Scientist: The target is a DUF3168 domain-containing protein from Roseobacteraceae: MIEPSIAFQTAVRTALVTDPAVSALVPANSVRAGSTRPENLPCIILANPVTQHLGRTACGGYLTRVLINLHIWALEEGADMARQIGGAVSLALWDAPPTAEVGIDAFERPSFSFMRDPDPQLAYCHGVGTVEGAIRWRV

The starting nanobody, numbered sequentially along its chain, is: EVQLVESGGGLVQPGRSLTLSCAASGFTISDYTNGWYRQAPGKQRELVAAINKRGTYIADSVKGRFTISRDNAKNSIYLQMNSLRPEDTALYYCAATDHDSDKRYWGQGTQVTVSS

Co-folded model of the target and the binder:
Amino acid sequence: MIEPSIAFQTAVRTALVTDPAVSALVPANSVRAGSTRPENLPCIILANPVTQHLGRTACGGYLTRVLINLHIWALEEGADMARQIGGAVSLALWDAPPTAEVGIDAFERPSFSFMRDPDPQLAYCHGVGTVEGAIRWRV
Amino acid sequence: EVQLVESGGGLVQPGRSLTLSCAASGFTISDYTNGWYRQAPGKQRELVAAINKRGTYIADSVKGRFTISRDNAKNSIYLQMNSLRPEDTALYYCAATDHDSDKRYWGQGTQVTVSS
């Protein structure tokens, strides 16, 4: 069974960790799922998957819209690092990433909003974006 | 024992070219993402170019003027800088980022100064 949100998240993560710009800026182990709070900086966190089942396909499969949040965390110490990472992520996800077991019929590339962490002692910059795809899958 | 050593920086006139070299030792560059960064006085450090097995990246500010390459047999990374401008004046750093861990290695930097 190929769950569409897992498949889409895996395809997105793989595109990010293999992209030359993203991987130069963010180590692969810092491109992760789970808690949206930063642990290692800089990082990219894939979070809060949402599925919306749209119906069946003509060939006995399913079509599901999947939305995933992307969180960028970086230190602000003299650098626009979070914005540089956001730019690299946007280019790496300009088009639908390749997939092995599912199809991506529609893809919305991410756009990011950036904000400073309200705790001045942490000096973090936080970027939030969303990536979305219509996933064709089978049970 | 792991080192990245940059060379090729210097003072040049606008419109000229330089090639920066980065010699790696203690690891094999082909297993890494290799990047060139720069930091001008009073400015933030930025990624200028990157290369790995999947392809290359060149920052918009230098697209069409700079190219990145590597020579796996020599374990070296190169930045070809053409049509240099005063705004390219910066300390240039070589870096290597591991695909499978949090390992990232930095060189000491080489100064590039572009002035009339």

All structures and binding effects here come from computer models of the interface, not from measurements.

The first candidate is T56R, at a CDR2 threonine that only grazes the target's Pro20. How does it fare?

Colleague: It is predicted to be deleterious, so the starting design stays. The nanobody has no reliable placement with Arg56, perhaps because a long, charged side chain is awkward beside the nonpolar proline ring.

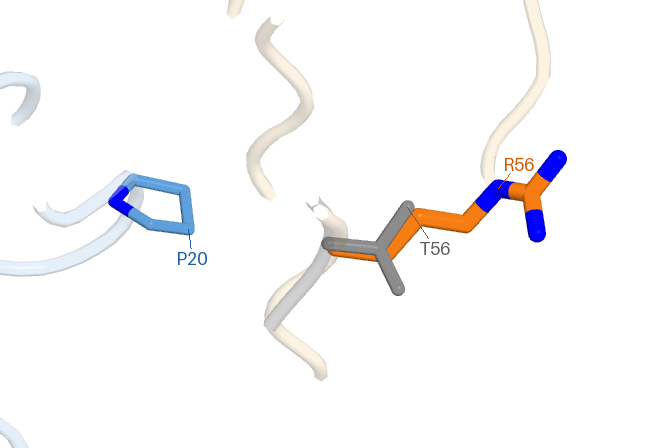
T56R near the target's Pro20, with the old side chain gray, the new one orange and the target blue. Here and below, any dashes link polar atoms that lie close in one sampled model; the discussion ignores those that don't recur across predictions.

Scientist: What about T33I? This CDR1 threonine rests against the target's Pro20, Ser23 and Ala24 and hydrogen-bonds to that serine.

Colleague: The change is predicted to be strongly deleterious, and the binding arrangement becomes uncertain. Isoleucine keeps threonine's branching but adds bulk and lacks the hydroxyl, so crowding and a lost hydrogen bond could both contribute.

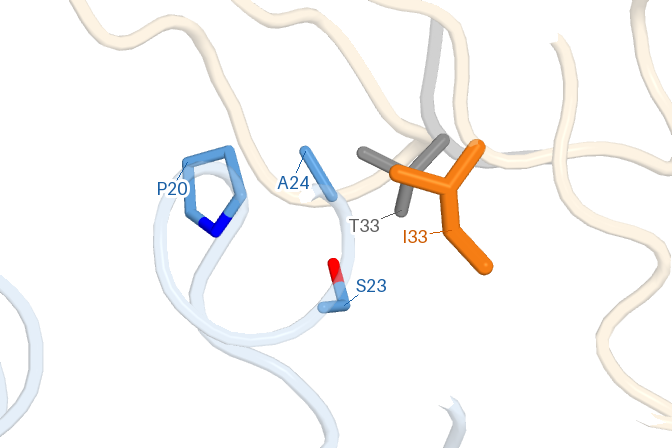
T33I with the target's Pro20, Ser23 and Ala24.

Scientist: Take N52Y with T97M. Asn52 in CDR2 lies against the target's Pro20 and hydrogen-bonds to its Ser23 and Thr18 backbone. Thr97 in CDR3 meets the target's Pro27 and hydrogen-bonds to its Ala24 backbone.

Colleague: Together they are predicted to be strongly deleterious, with no dependable model of the complex. Two compact hydrogen-bonding residues give way to larger ones that probably cannot make the same bonds, though neither change can be blamed individually.

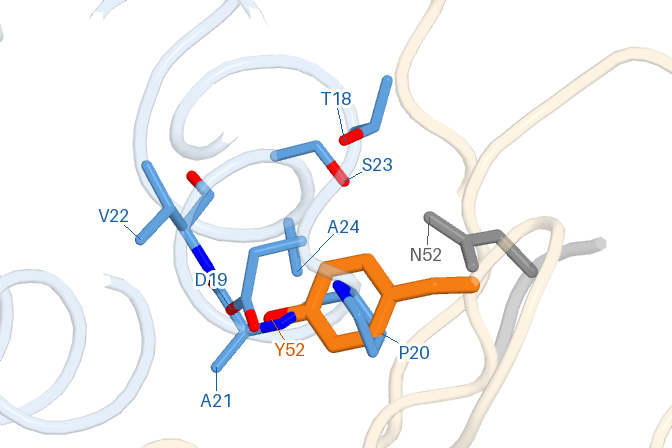
N52Y laid onto the earlier design's pose, with target residues Thr18 through Ala24.

Scientist: And I29V, at a CDR1 residue with no lasting contact with the target?

Colleague: That is predicted to be neutral, and the binder keeps Ile29. Valine makes no steady contact either, and trimming one carbon away from the interface seems to matter little.

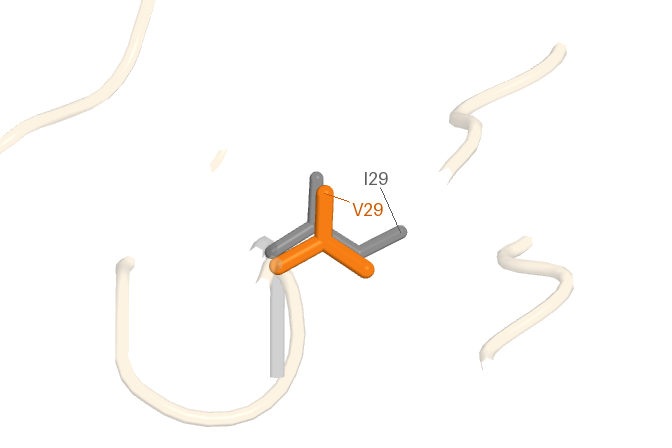
I29V, with no target residue close enough to draw.

Scientist: N52S changes only the binder asparagine that links the target's Thr18, Pro20 and Ser23. What happens?

Colleague: Serine is predicted to be strongly deleterious, leaving the nanobody's position unresolved. Although polar, it is probably too short to bridge the target's Thr18 backbone and Ser23 as the amide does.

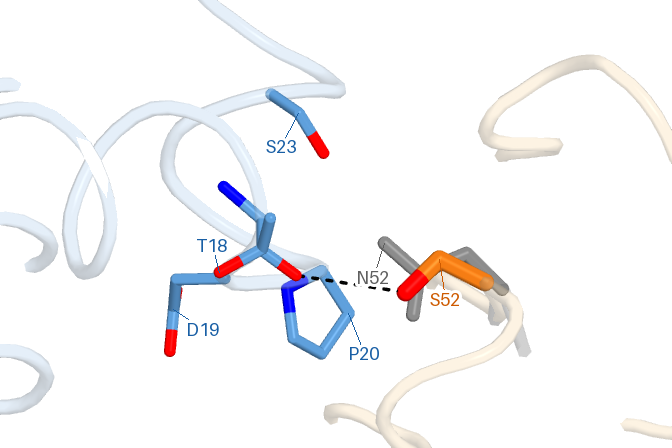
N52S with the target's Thr18, Asp19, Pro20 and Ser23.

Scientist: How about D98S? This CDR3 aspartate has no steady partner on the target.

Colleague: It is predicted to be beneficial, making this candidate the best design so far. Ser98 merely brushes the target's Ala28, which does little to explain the gain.

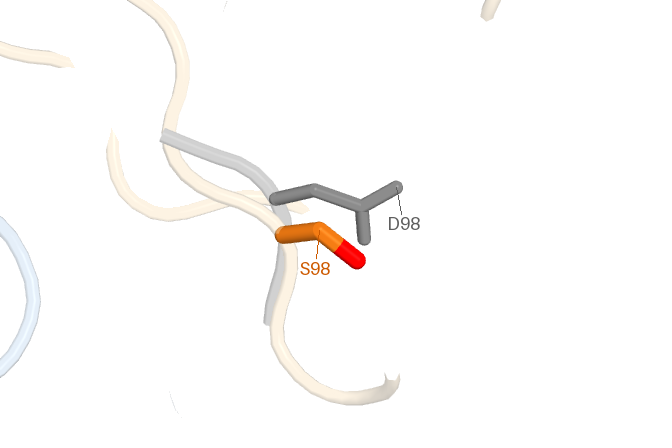
D98S, with no target residue close enough to draw.

Scientist: On that design, T33L replaces the threonine that touches the target's Pro20 and Ala24 and bonds to its Ser23.

Colleague: Leucine is predicted to be strongly deleterious, and no clear docking emerges. It branches differently from isoleucine yet fares similarly, which points to what they share: greater size and no hydroxyl.

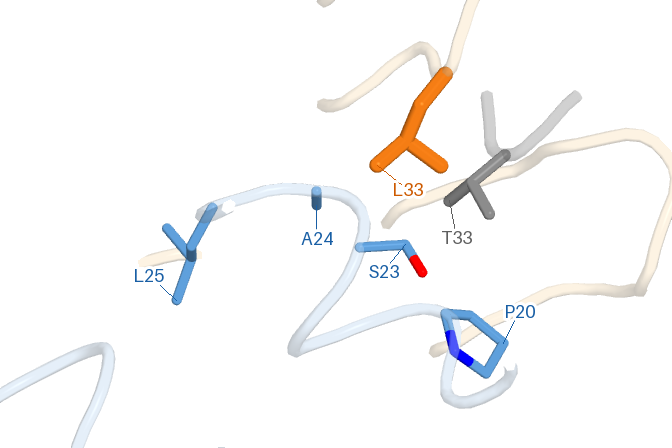
T33L with the target's Pro20, Ser23, Ala24 and Leu25.

Scientist: What does S101F do? The CDR3 serine skims the target's Pro27, Ala28 and Asn29.

Colleague: This one is predicted to be deleterious. Its contacts cannot be assigned with confidence, but a large hydrophobic ring may suit this partly polar patch poorly or shift the loop.

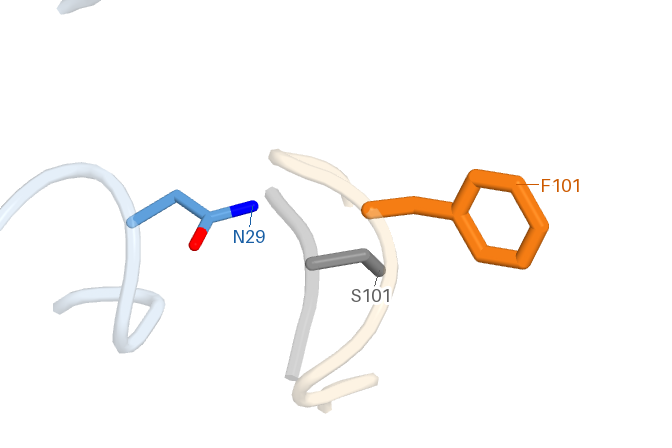
S101F beside the target's Asn29.

Scientist: Consider N34M with R54Y. Asn34 in CDR1 makes no steady target contact, while Arg54 in CDR2 leans on the target's Thr18.

Colleague: The pair is predicted to be beneficial, and both changes join Ser98 in the best design so far. Met34 likewise lacks a steady contact, and Tyr54 still meets the target's Thr18. The ring may offer a firmer surface than flexible arginine, and methionine may pack better within the nanobody, but this candidate cannot separate the two.

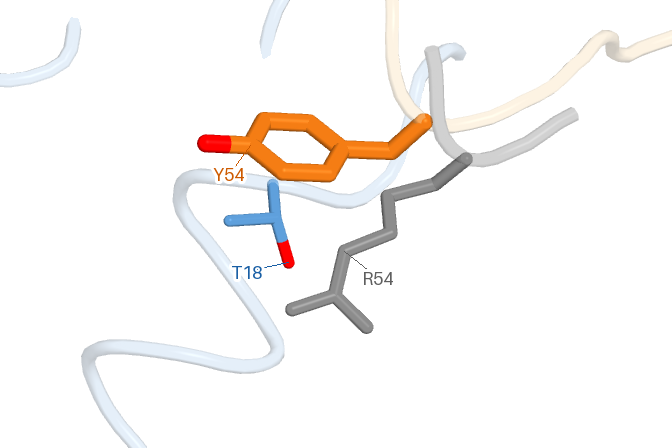
R54Y beside the target's Thr18.

Scientist: And G55M, where a CDR2 glycine lightly touches the target's Pro20?

Colleague: That change is predicted to be strongly deleterious, with no trustworthy binding geometry. Glycine takes up little room and allows unusual backbone angles, and the turn may need either property.

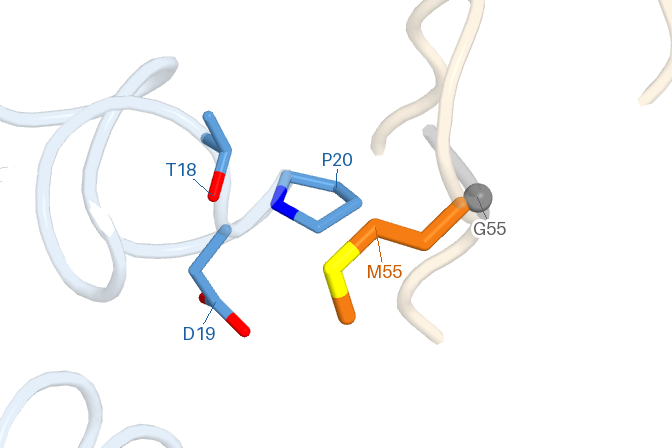
G55M laid onto the earlier design's pose, with the target's Thr18, Asp19 and Pro20.

Scientist: T33K puts a charged hydrogen-bond donor where the binder's threonine meets the target's Pro20, Ser23 and Ala24. What is the result?

Colleague: It is predicted to be strongly deleterious, and the modelled complex is unreliable. Being a donor is apparently not enough: lysine's amine sits much farther from the backbone than threonine's hydroxyl, and its charge is costly to bury.

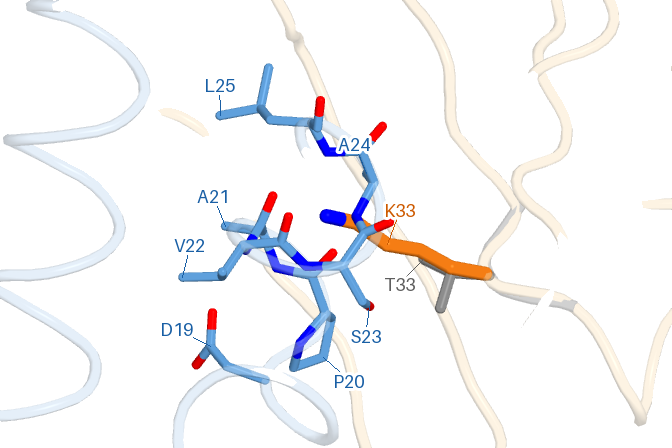
T33K laid onto the earlier design's pose, with target residues Asp19 through Leu25.

Scientist: What about A50E? The methyl group of this CDR2 alanine sits against the target's Pro20.

Colleague: Glutamate is predicted to be strongly deleterious. No well-defined complex results, plausibly because a larger, charged group is forced into a close nonpolar contact.

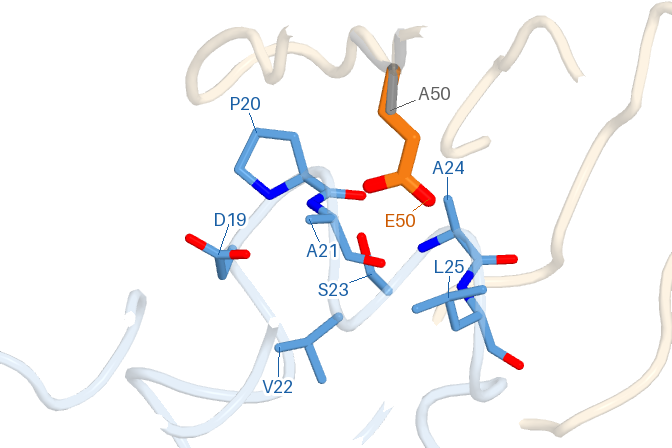
A50E laid onto the earlier design's pose, with target residues Asp19 through Leu25.

Scientist: D102G removes a CDR3 side chain that glances off the target's Pro27, Asn29, Ser30 and Asn40. Does it matter?

Colleague: The effect is predicted to be neutral, so the binder retains Asp102. Glycine keeps faint contact with the target's Pro27 and Asn29, suggesting that the carboxylate adds little in this design.

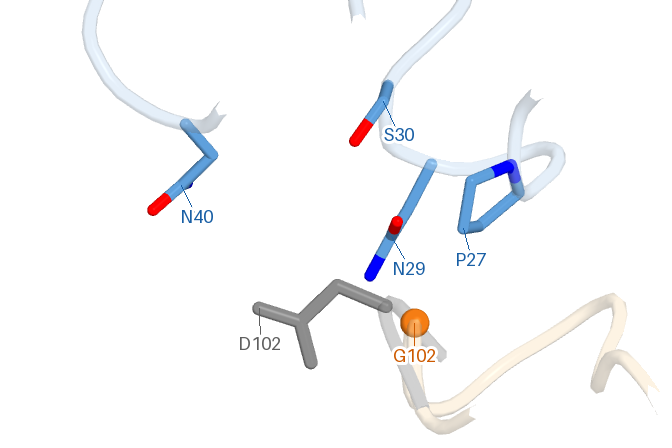
D102G with the target's Pro27, Asn29, Ser30 and Asn40.

Scientist: With A50F, the alanine against the target's Pro20 becomes aromatic. How does that go?

Colleague: It is predicted to be strongly deleterious, and the nanobody finds no convincing fit. Aromatic rings often stack well on proline, but with both phenylalanine and glutamate disfavored here, lack of space is the likely common cause.

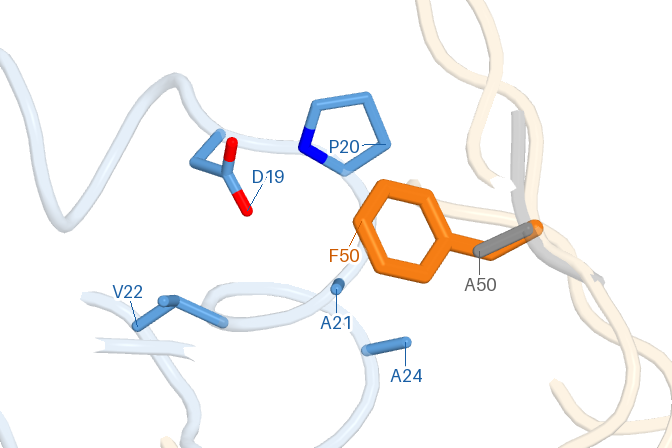
A50F laid onto the earlier design's pose, with the target's Asp19, Pro20, Ala21, Val22 and Ala24.

Scientist: Suppose T33Y comes with S101Y. The threonine engages the target's Pro20, Ser23 and Ala24, while the serine just reaches its Pro27, Ala28 and Asn29.

Colleague: This candidate is predicted to be strongly deleterious, with contacts too uncertain to describe. The other replacements of the binder's Thr33 make that change a suspect, but S101F suggests that the second ring could cost something too.

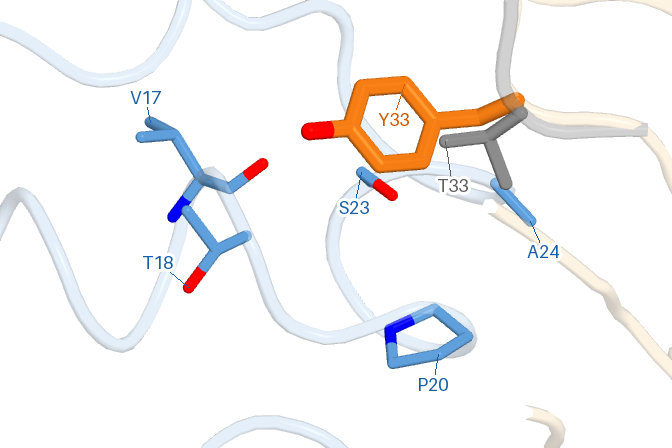
T33Y laid onto the earlier design's pose, with the target's Val17, Thr18, Pro20, Ser23 and Ala24.

Scientist: Y54R turns the tyrosine against the target's Thr18 back into arginine, leaving the binder's Met34 in place. What follows?

Colleague: The reversal is predicted to be deleterious, so Tyr54 stays. Arginine still contacts the target's Thr18, so the ring's advantage may lie in its flat, rigid surface. This isolates a contribution from tyrosine, while the value of Met34 remains open.

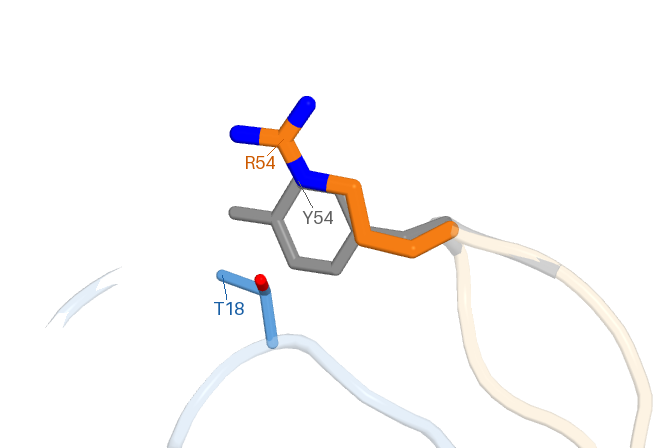
Y54R beside the target's Thr18.

Scientist: How about G55S with S98T? The glycine grazes the target's Pro20, and the serine now brushes its Pro27 and Ala28.

Colleague: The combination is predicted to be strongly deleterious, and the binder cannot be placed reliably. Serine may disturb the CDR2 turn, which would fit G55M, but branched threonine could also reshape CDR3.

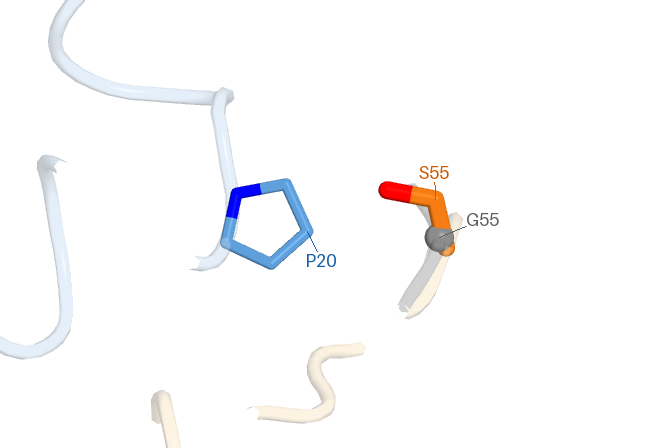
G55S laid onto the earlier design's pose, with the target's Pro20.

Scientist: And S98D, restoring aspartate where the binder's serine lightly meets the target's Pro27 and Ala28?

Colleague: It is predicted to be beneficial and gives the best design so far. Asp98 only grazes the target's Pro27, but the neighboring binder residue His99 now settles against the target's Ser23 and Pro27 and hydrogen-bonds to its Ala28 backbone. Meanwhile, the binder's Thr33 and Thr97 lose their packing against the target's Pro20 and Ser23, respectively. The gain probably comes from a repositioned CDR3. Since the opposite change is favored before Met34 and Tyr54 are present, the preference here seems to depend on the rest of the binder.

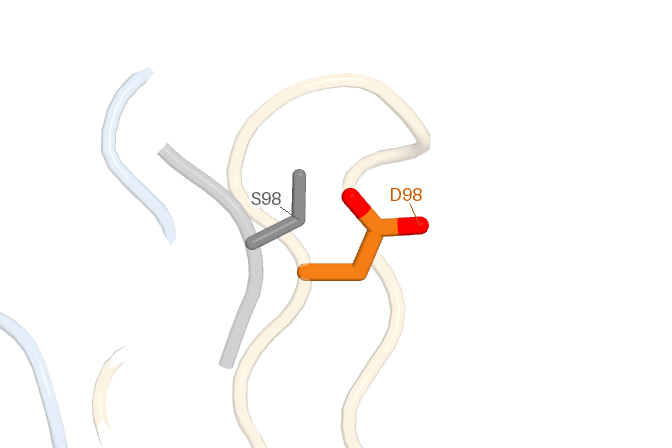
S98D, with no target residue close enough to draw.

Scientist: Which design is best overall?

Colleague: That one, which differs from the start only by N34M and R54Y. Together these changes are predicted to be strongly beneficial, and the interface is modelled with confidence. Its sequence is: EVQLVESGGGLVQPGRSLTLSCAASGFTISDYTMGWYRQAPGKQRELVAAINKYGTYIADSVKGRFTISRDNAKNSIYLQMNSLRPEDTALYYCAATDHDSDKRYWGQGTQVTVSS

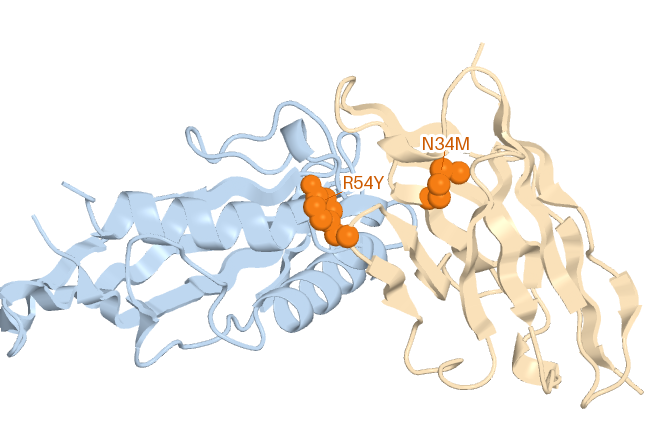
The whole final complex, with the target pale blue, the binder pale orange and the side chains changed by N34M and R54Y as orange spheres.

Scientist: So what does this target want from a binder?

Colleague: The predictions favor a close fit around the target's helical stretch from Thr18 to Leu25. On the binder, that means compact hydrogen-bonding residues at Thr33 and Asn52, both reaching the target's Ser23. It also means very small residues, Ala50 and Gly55, near the target's Pro20, and an aromatic Tyr54 against its Thr18.

In the final model, the binder's Tyr37 and Thr97 hydrogen-bond to the target's Ala24 backbone, while its Leu47 and Tyr57 cover the nonpolar surface around the target's Ala21. Framework residues Gln44, Arg45 and Leu47 reach a second patch at the target's Gly78, Asp80 and Gln84, and CDR3 uses His99, Asp100 and Asp102 to engage the target from Pro27 to Ser30. Most of these roles rest on modelled contacts alone, and Asp102 appears dispensable in an earlier design.

The predictions disfavor extra bulk or charge at binder positions 33, 50 and 55, shortening Asn52 to serine, arginine at 56 and a large ring at 101. They favor Asp98 only with Met34 and Tyr54 in place, so that position is best judged together with the rest of the design.